Student: This site on a bacterial (2Fe-2S)-binding protein mixes basic, acidic and hydrophobic side chains. How can a small helical binder cover the greasy parts while accommodating the charges beside them?

The target is: MKSVTLTHTPDPVLVRTESRVLDVLLASKTSVLMACGGKGLCATCHVYVEEGAQNLTPMTPRERLSLKILTNVRPSSRLACQAKVVADGVKVAMPRGRYIVGTADLDALIGRRAEEPVLHPVDGRTLIQAGKIITRSRIEELKFVDVDVAEMHERSLSIHL

The starting minibinder is: GIEAIFERIMSEVRRKVSEAMKEIRELVRQGISERELRAILQMLFLKVAYKYLGGRPRERERVRRLYRERKELELYREVRREAA

Here is the predicted structure of the unmutated complex.
């Protein structure tokens, strides 16, 4: 078992050696989406490694390629579905913001201000800035996100884990 | 017109492929299939197309068709040769 610390939870998470960082997030009940099915093609499992980056498996070539496309990438960036834990001492933070997988995720929020940025699941770009009111008109302008998600899902079916 | 935008998109796609050639060579060494590499290149094309046409879904669909009809196989073959 290896110990991983998440900045948003008080207790470390114990996982088997070679578990994905994604498995750590799921075990901690962190709200994380797998818009591409864990294939390293989307922004929804993007994390920052604050400590212990050497205790994760090296970046995969698919991961490196995807990180060249994502927004808000830092030298500490990894994709949680690609990074595996091989020793204790890994500390992970989530990017600020709320990913959606479709505009229907916003329906219950109509009339409210976005408490944090609303993020595109494919590339992580901000769709709605924090503090902006979520309106029906704004949701209509974002319907292209639904097409993007469908296209990403279709393409991910041709790629193995 | 749409043709000029498509040529700008393809120019940037080729540049981004060049910048990522190290990663692509590694994928080729690991035995990436034609199907998988073409899917990754199409993903890159669509992300670049979004930069130019994000609020224009009909025009995005038009450039997607131009890509499939004119450039997809050409780009794939070019990338394979360069990564070999």
């Amino acid at each position: 078992m290896k110990s991983v610390t998440l900045t948003h939870t008080p207790d470390p998470v114990l996982v088997r050696t070679e578990s994905r960082v994604l498995d750590v997030l799921l075990a901690s009940k962190t709200s994380v989406l797998m818009a591409c099915g864990g294939k390293g093609l989307c922004a929804t499992c993007h994390v920052y490694v604050e400590e212990g980056a050497q205790n994760l498996t090296p970046m995969t070539p698919r991961e490196r390629l995807s990180l060249k496309i994502l927004t808000n990438v830092r030298p500490s960036s990894r994709l949680a579905c690609q990074a595996k834990v091989v020793a204790d001492g890994v500390k992970v933070a989530m990017p600020r913001g709320r990913y959606i997988v479709g505009t229907a995720d916003l329906d219950a929020l109509i009339g409210r201000r976005a408490e944090e940025p609303v993020l595109h699941p494919v590339d992580g770009r901000t769709l709605i800035q924090a503090g902006k009111i979520i309106t029906r008109s704004r949701i209509e302008e974002l319907k292209f996100v639904d097409v993007d998600v469908a296209e990403m899902h279709e393409r991910s079916l041709s790629i193995h884990l | 017109g749409i043709e000029a935008i498509f040529e700008r998109i393809m120019s940037e796609v080729r540049r981004k492929v060049s910048e990522a050639m190290k990663e692509i060579r590694e994928l080729v060494r690991q035995g990436i299939s034609e199907r998988e590499l073409r899917a990754i290149l199409q993903m890159l094309f669509l992300k670049v197309a979004y930069k130019y046409l994000g609020g224009r879904p009909r025009e995005r669909e038009r450039v997607r068709r131009l890509y499939r009809e004119r450039k997809e196989l050409e780009l794939y073959r070019e990338v394979r040769r360069e990564a070999a």

Tutor: We can compare variants step by step, each against the best design so far, called the parent. All structures and effects on binding here are computed, with none measured.

Student: Step 1 is E23L. In the binder's first helix, E23 lies against target R64 and forms salt bridges with target R64 and K68. What happens?

Tutor: The change is predicted to impair binding severely. The variant has no reliable modelled pose, so its contacts are unknown, but leucine cannot form salt bridges, and that loss is a likely cause.

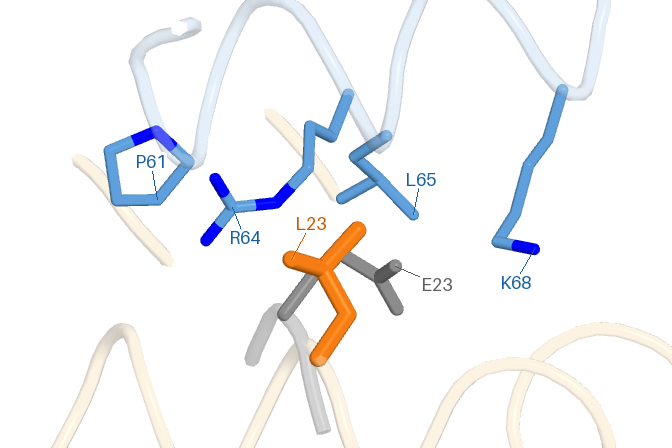
Binder change E23L near target P61, R64, L65 and K68, with the old side chain gray, the new one orange and target residues blue. Each close-up shows one of several predicted models, with close polar atoms joined by dashes; only those that persist from model to model count as bonds in the text.

Student: Step 2 is E26Y. On the same helix, E26 touches target P61 and pairs with target R64.

Tutor: Tyrosine here is predicted to impair binding. Its placement is uncertain, though removing an acid beside the target's arginine plausibly costs some attraction.

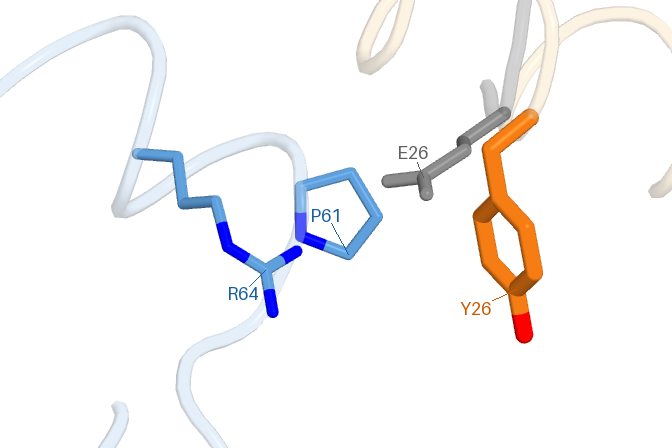
Binder change E26Y beside target P61 and R64.

Student: Step 3 is E23T. What if a small polar residue replaces the partner of target R64 and K68?

Tutor: Binding is predicted to be greatly impaired, again without a dependable pose. Threonine offers a hydroxyl but lacks glutamate's charge and reach, so polarity alone seems insufficient.

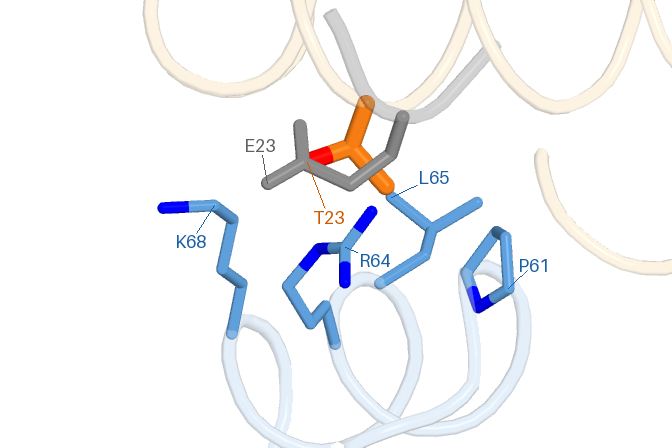
Binder change E23T with target P61, R64, L65 and K68.

Student: Step 4 is E26T+R64E. Binder E26 contacts target P61 and R64, while the binder's own R64, in helix 3, forms a salt bridge with target E151.

Tutor: The pair is predicted to leave binding about the same, so the parent stays. T26 makes no lasting contact, E64 pairs with target R155, and the binder shifts, trading contacts along helix 2. Gains may offset losses, but the two changes cannot be judged separately.

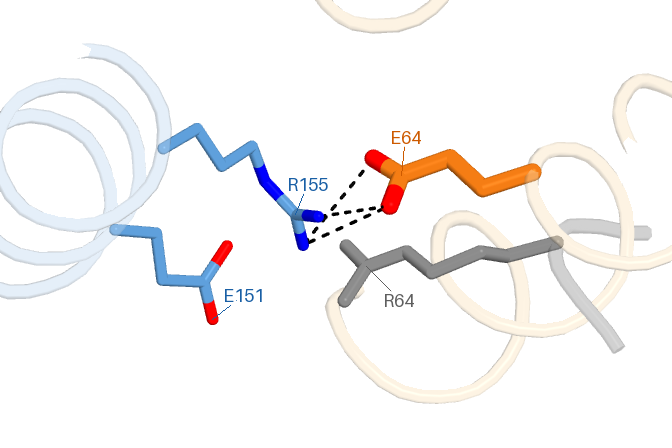
Binder change R64E near target E151 and R155.

Student: Step 5 is E23R+R35K. E23 bridges target R64 and K68, and R35, in helix 2, rests on target S158 and hydrogen-bonds to its backbone.

Tutor: Together they are predicted to impair binding sharply. No trustworthy pose emerges. Arginine facing a basic patch could be repelled, although R35K may share the blame.

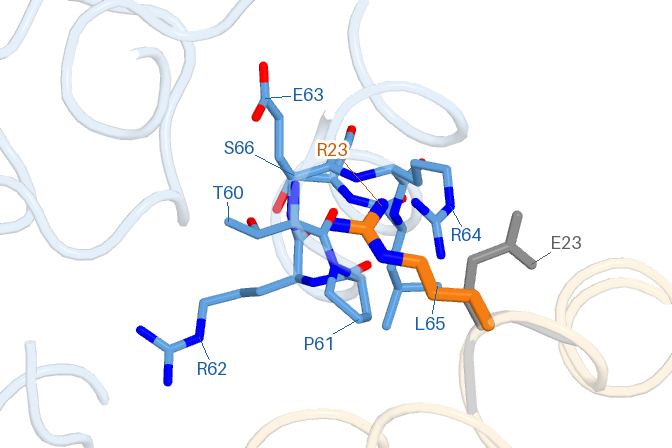
Binder change E23R, overlaid on the parent's pose, beside the target stretch from T60 to S66.

Student: Step 6 is A20Y. This alanine in helix 1 touches target K68.

Tutor: The tyrosine is predicted to improve binding, and this variant becomes the parent. Y20 lies against both L65 and K68 of the target, so its ring probably covers nonpolar surface that a methyl group cannot reach. Elsewhere, binder R35 gains a hydrogen bond to the backbone of target E154, while some packing by binder E23, R35 and E36 is lost.

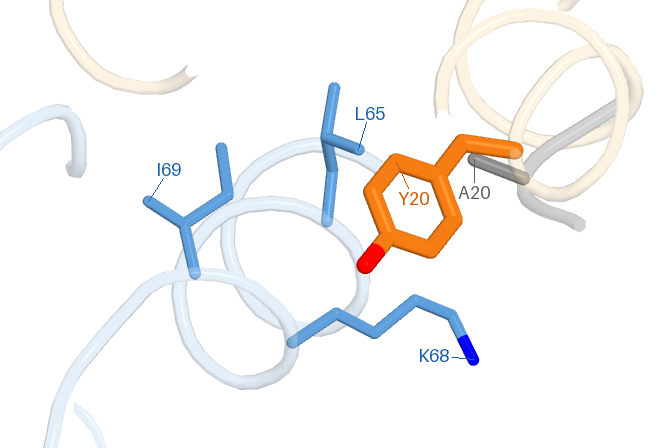
Binder change A20Y with target L65, K68 and I69.

Student: Step 7 is I40L, in helix 2. In the parent, I40 sits against target L41 and L65.

Tutor: This swap is predicted to impair binding. Leucine touches the same residues, so its own contacts do not explain the result. The cost may be indirect: binder R38 comes near the like-charged target R155, and binder R35 loses its bond to target E154.

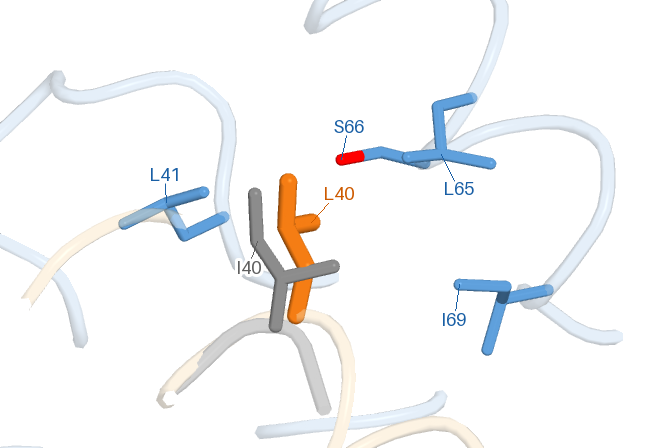
Binder change I40L among target L41, L65, S66 and I69.

Student: Step 8 is E23W. In the current parent, E23 rests against target L65 and K68.

Tutor: Tryptophan is predicted to impair binding heavily. It does contact target R64 and K68, but the bond from binder R35 to target E154 disappears. Although this parent shows no salt bridge at E23, the variants together suggest that a negative charge suits this basic patch better than bulk does.

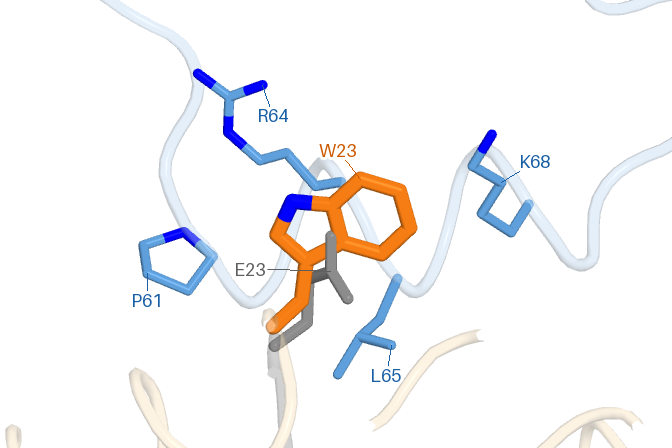
Binder change E23W near target P61, R64, L65 and K68.

Student: Step 9 is Q42F. From helix 2, Q42 hydrogen-bonds to target E151 and R155. How does phenylalanine compare?

Tutor: It is predicted to improve binding, so F42 joins Y20 in the parent. The ring fits against target E151, M152 and R155, and binder L46 now meets target D148. Charged side chains have nonpolar stems, and with the methionine these probably make a surface where packing is worth more than the former hydrogen bonds.

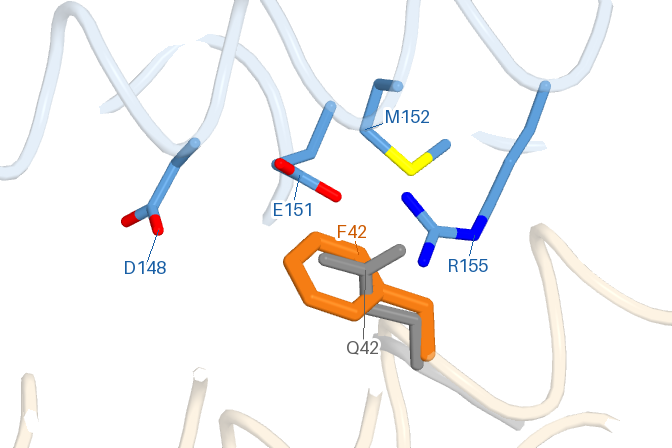
Binder change Q42F with target D148, E151, M152 and R155.

Student: Step 10 is F42K, putting lysine where the ring meets target E151, M152 and R155.

Tutor: The prediction is strongly impaired binding. K42 forms a salt bridge with target E151 but also sits near the positive target R155, and packing against target M152 and D148 is lost. The new ion pair apparently cannot repay the repulsion and lost coverage.

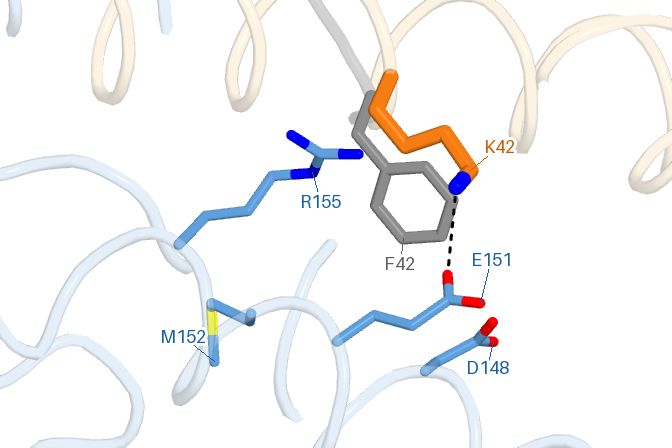
Binder change F42K beside target D148, E151, M152 and R155.

Student: Step 11 is L46I, at the helix 2 leucine that touches target D148.

Tutor: Predicted binding is essentially unchanged, and L46 stays. Isoleucine contacts target V122 instead. Binder K47 gains hydrogen bonds, while binder R64 loses its salt bridge to target E151, which may amount to an even trade.

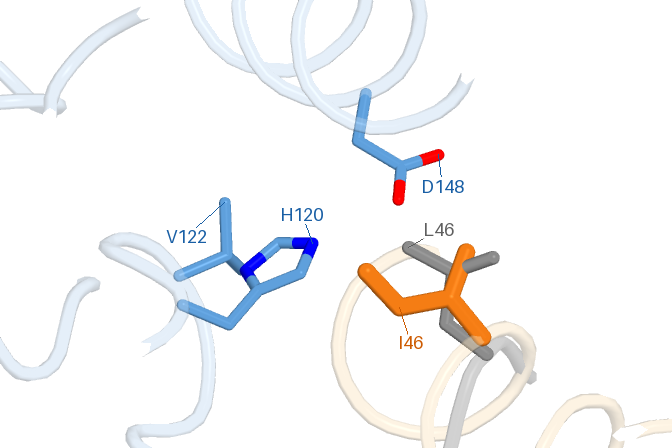
Binder change L46I near target H120, V122 and D148.

Student: Step 12 is Y20A+Y50N. Y20 covers target L65 and K68, and Y50, in helix 2, leans on target R125.

Tutor: The combination is predicted to make little difference to binding, and neither change is kept. A20 only grazes the ring's former partners, while N50 still touches target R125. Since tyrosine was favored at position 20 earlier, N50 or repacking elsewhere may compensate for its removal, but this pair cannot settle that.

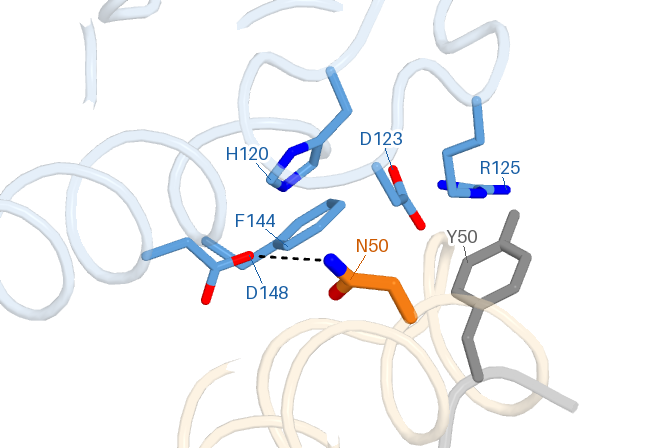
Binder change Y50N with target H120, D123, R125, F144 and D148.

Student: Step 13 is Y50D alone, again replacing the ring against target R125.

Tutor: Aspartate is predicted to improve binding and is carried forward. D50 keeps the contact with target R125 and adds a salt bridge to it. That attraction seems to outweigh the like charges now close together: D50 near target D123, and binder R60 near target R125.

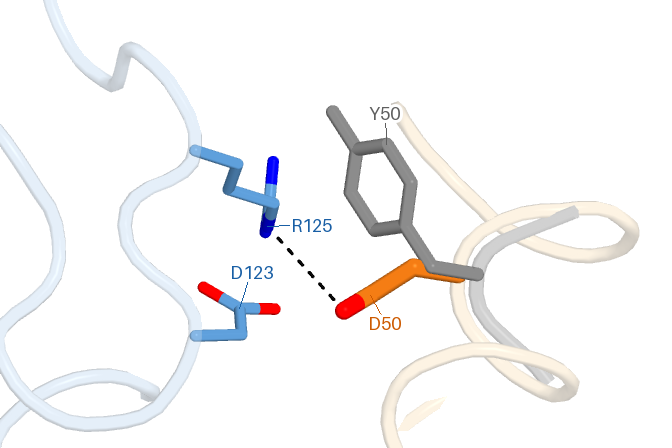
Binder change Y50D beside target D123 and R125.

Student: Step 14 is V28I. This helix 1 valine has no persistent contact with the target.

Tutor: Binding is predicted to hold roughly level, so the parent keeps valine. Isoleucine does not engage the target either, which probably explains why the extra carbon matters little.

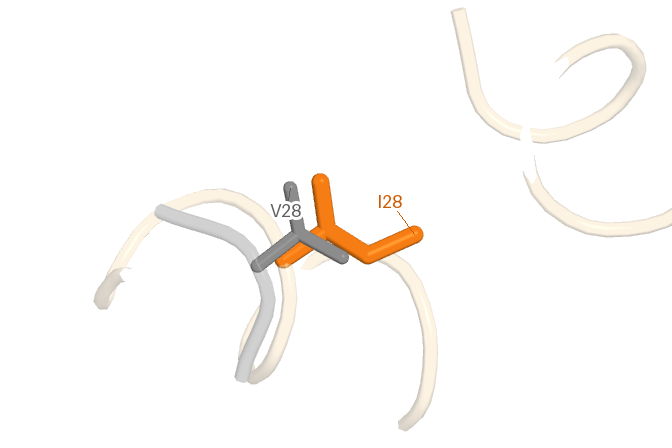
Binder change V28I, with no target residue near enough to be drawn.

Student: Step 15 is F42K+E72Y. F42 lies on target E151, M152 and R155, and E72, in helix 3, pairs with that same arginine.

Tutor: These changes are predicted to impair binding greatly. K42 again pairs with target E151 while sitting close to target R155, and Y72 hardly reaches the arginine. F42K was already very costly alone, so we cannot tell how much losing the E72 salt bridge adds.

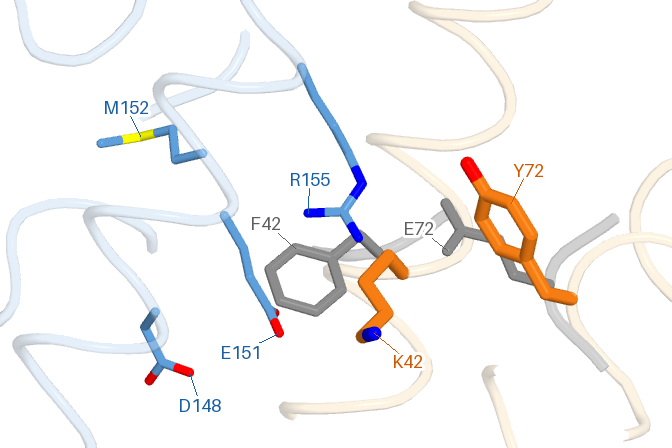
Binder changes F42K+E72Y near target D148, E151, M152 and R155.

Student: Step 16 is I40R+E61F. I40 contacts target L41 and L65, while E61, in helix 3, just brushes target V147.

Tutor: The pair is predicted to improve binding, and both are kept. R40 retains the contacts with target L41 and L65, and hydrogen-bonds to target S66 and the backbone of target K39 and G40, despite lying against the positive target R62. F61 settles on target F144 and V147. Arginine's stem may stand in for isoleucine while its tip finds polar partners, and the ring may bury more hydrophobic surface. Neither change can be credited alone.

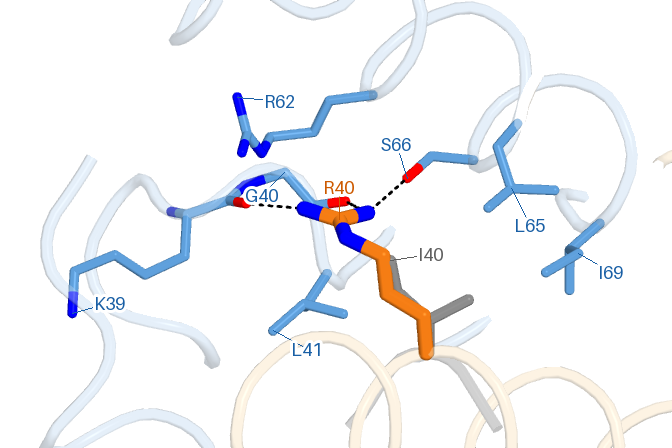
Binder change I40R among target K39, G40, L41, R62, L65, S66 and I69.

Student: Which design comes out best overall?

Tutor: The one carrying A20Y+I40R+Q42F+Y50D+E61F. It is predicted to bind far better than the start, and its interface is modelled with confidence.

Its sequence is: GIEAIFERIMSEVRRKVSEYMKEIRELVRQGISERELRARLFMLFLKVADKYLGGRPRERFRVRRLYRERKELELYREVRREAA

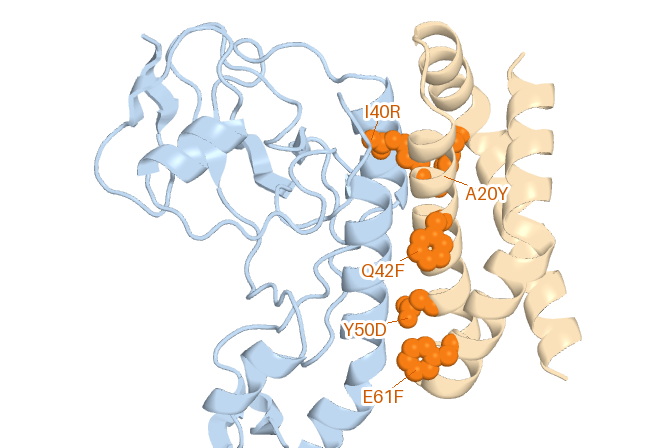
The whole final complex, with the target pale blue, the binder pale orange and side chains that differ from the start as orange spheres.

Student: So what does this target want from a binder?

Tutor: On helix 1, the predictions favor glutamates at 23 and 26, facing the basic patch of target R64 and K68, and an aromatic ring at 20 over target L65 and K68. On helix 2, they favor phenylalanine at 42 against target M152 and its charged neighbors, and aspartate at 50 for target R125. Arginine at 40, reaching the target loop around G40, is favored jointly with phenylalanine at 61 on target F144 and V147.

They argue against giving up the acid at 23, and against tyrosine at 26, leucine at 40 or lysine at 42. Similar aliphatic side chains appear interchangeable at 28 and 46. Overall, they favor rings over the target's nonpolar surfaces, including the stems of charged residues, and complementary charges where these do not sacrifice that packing.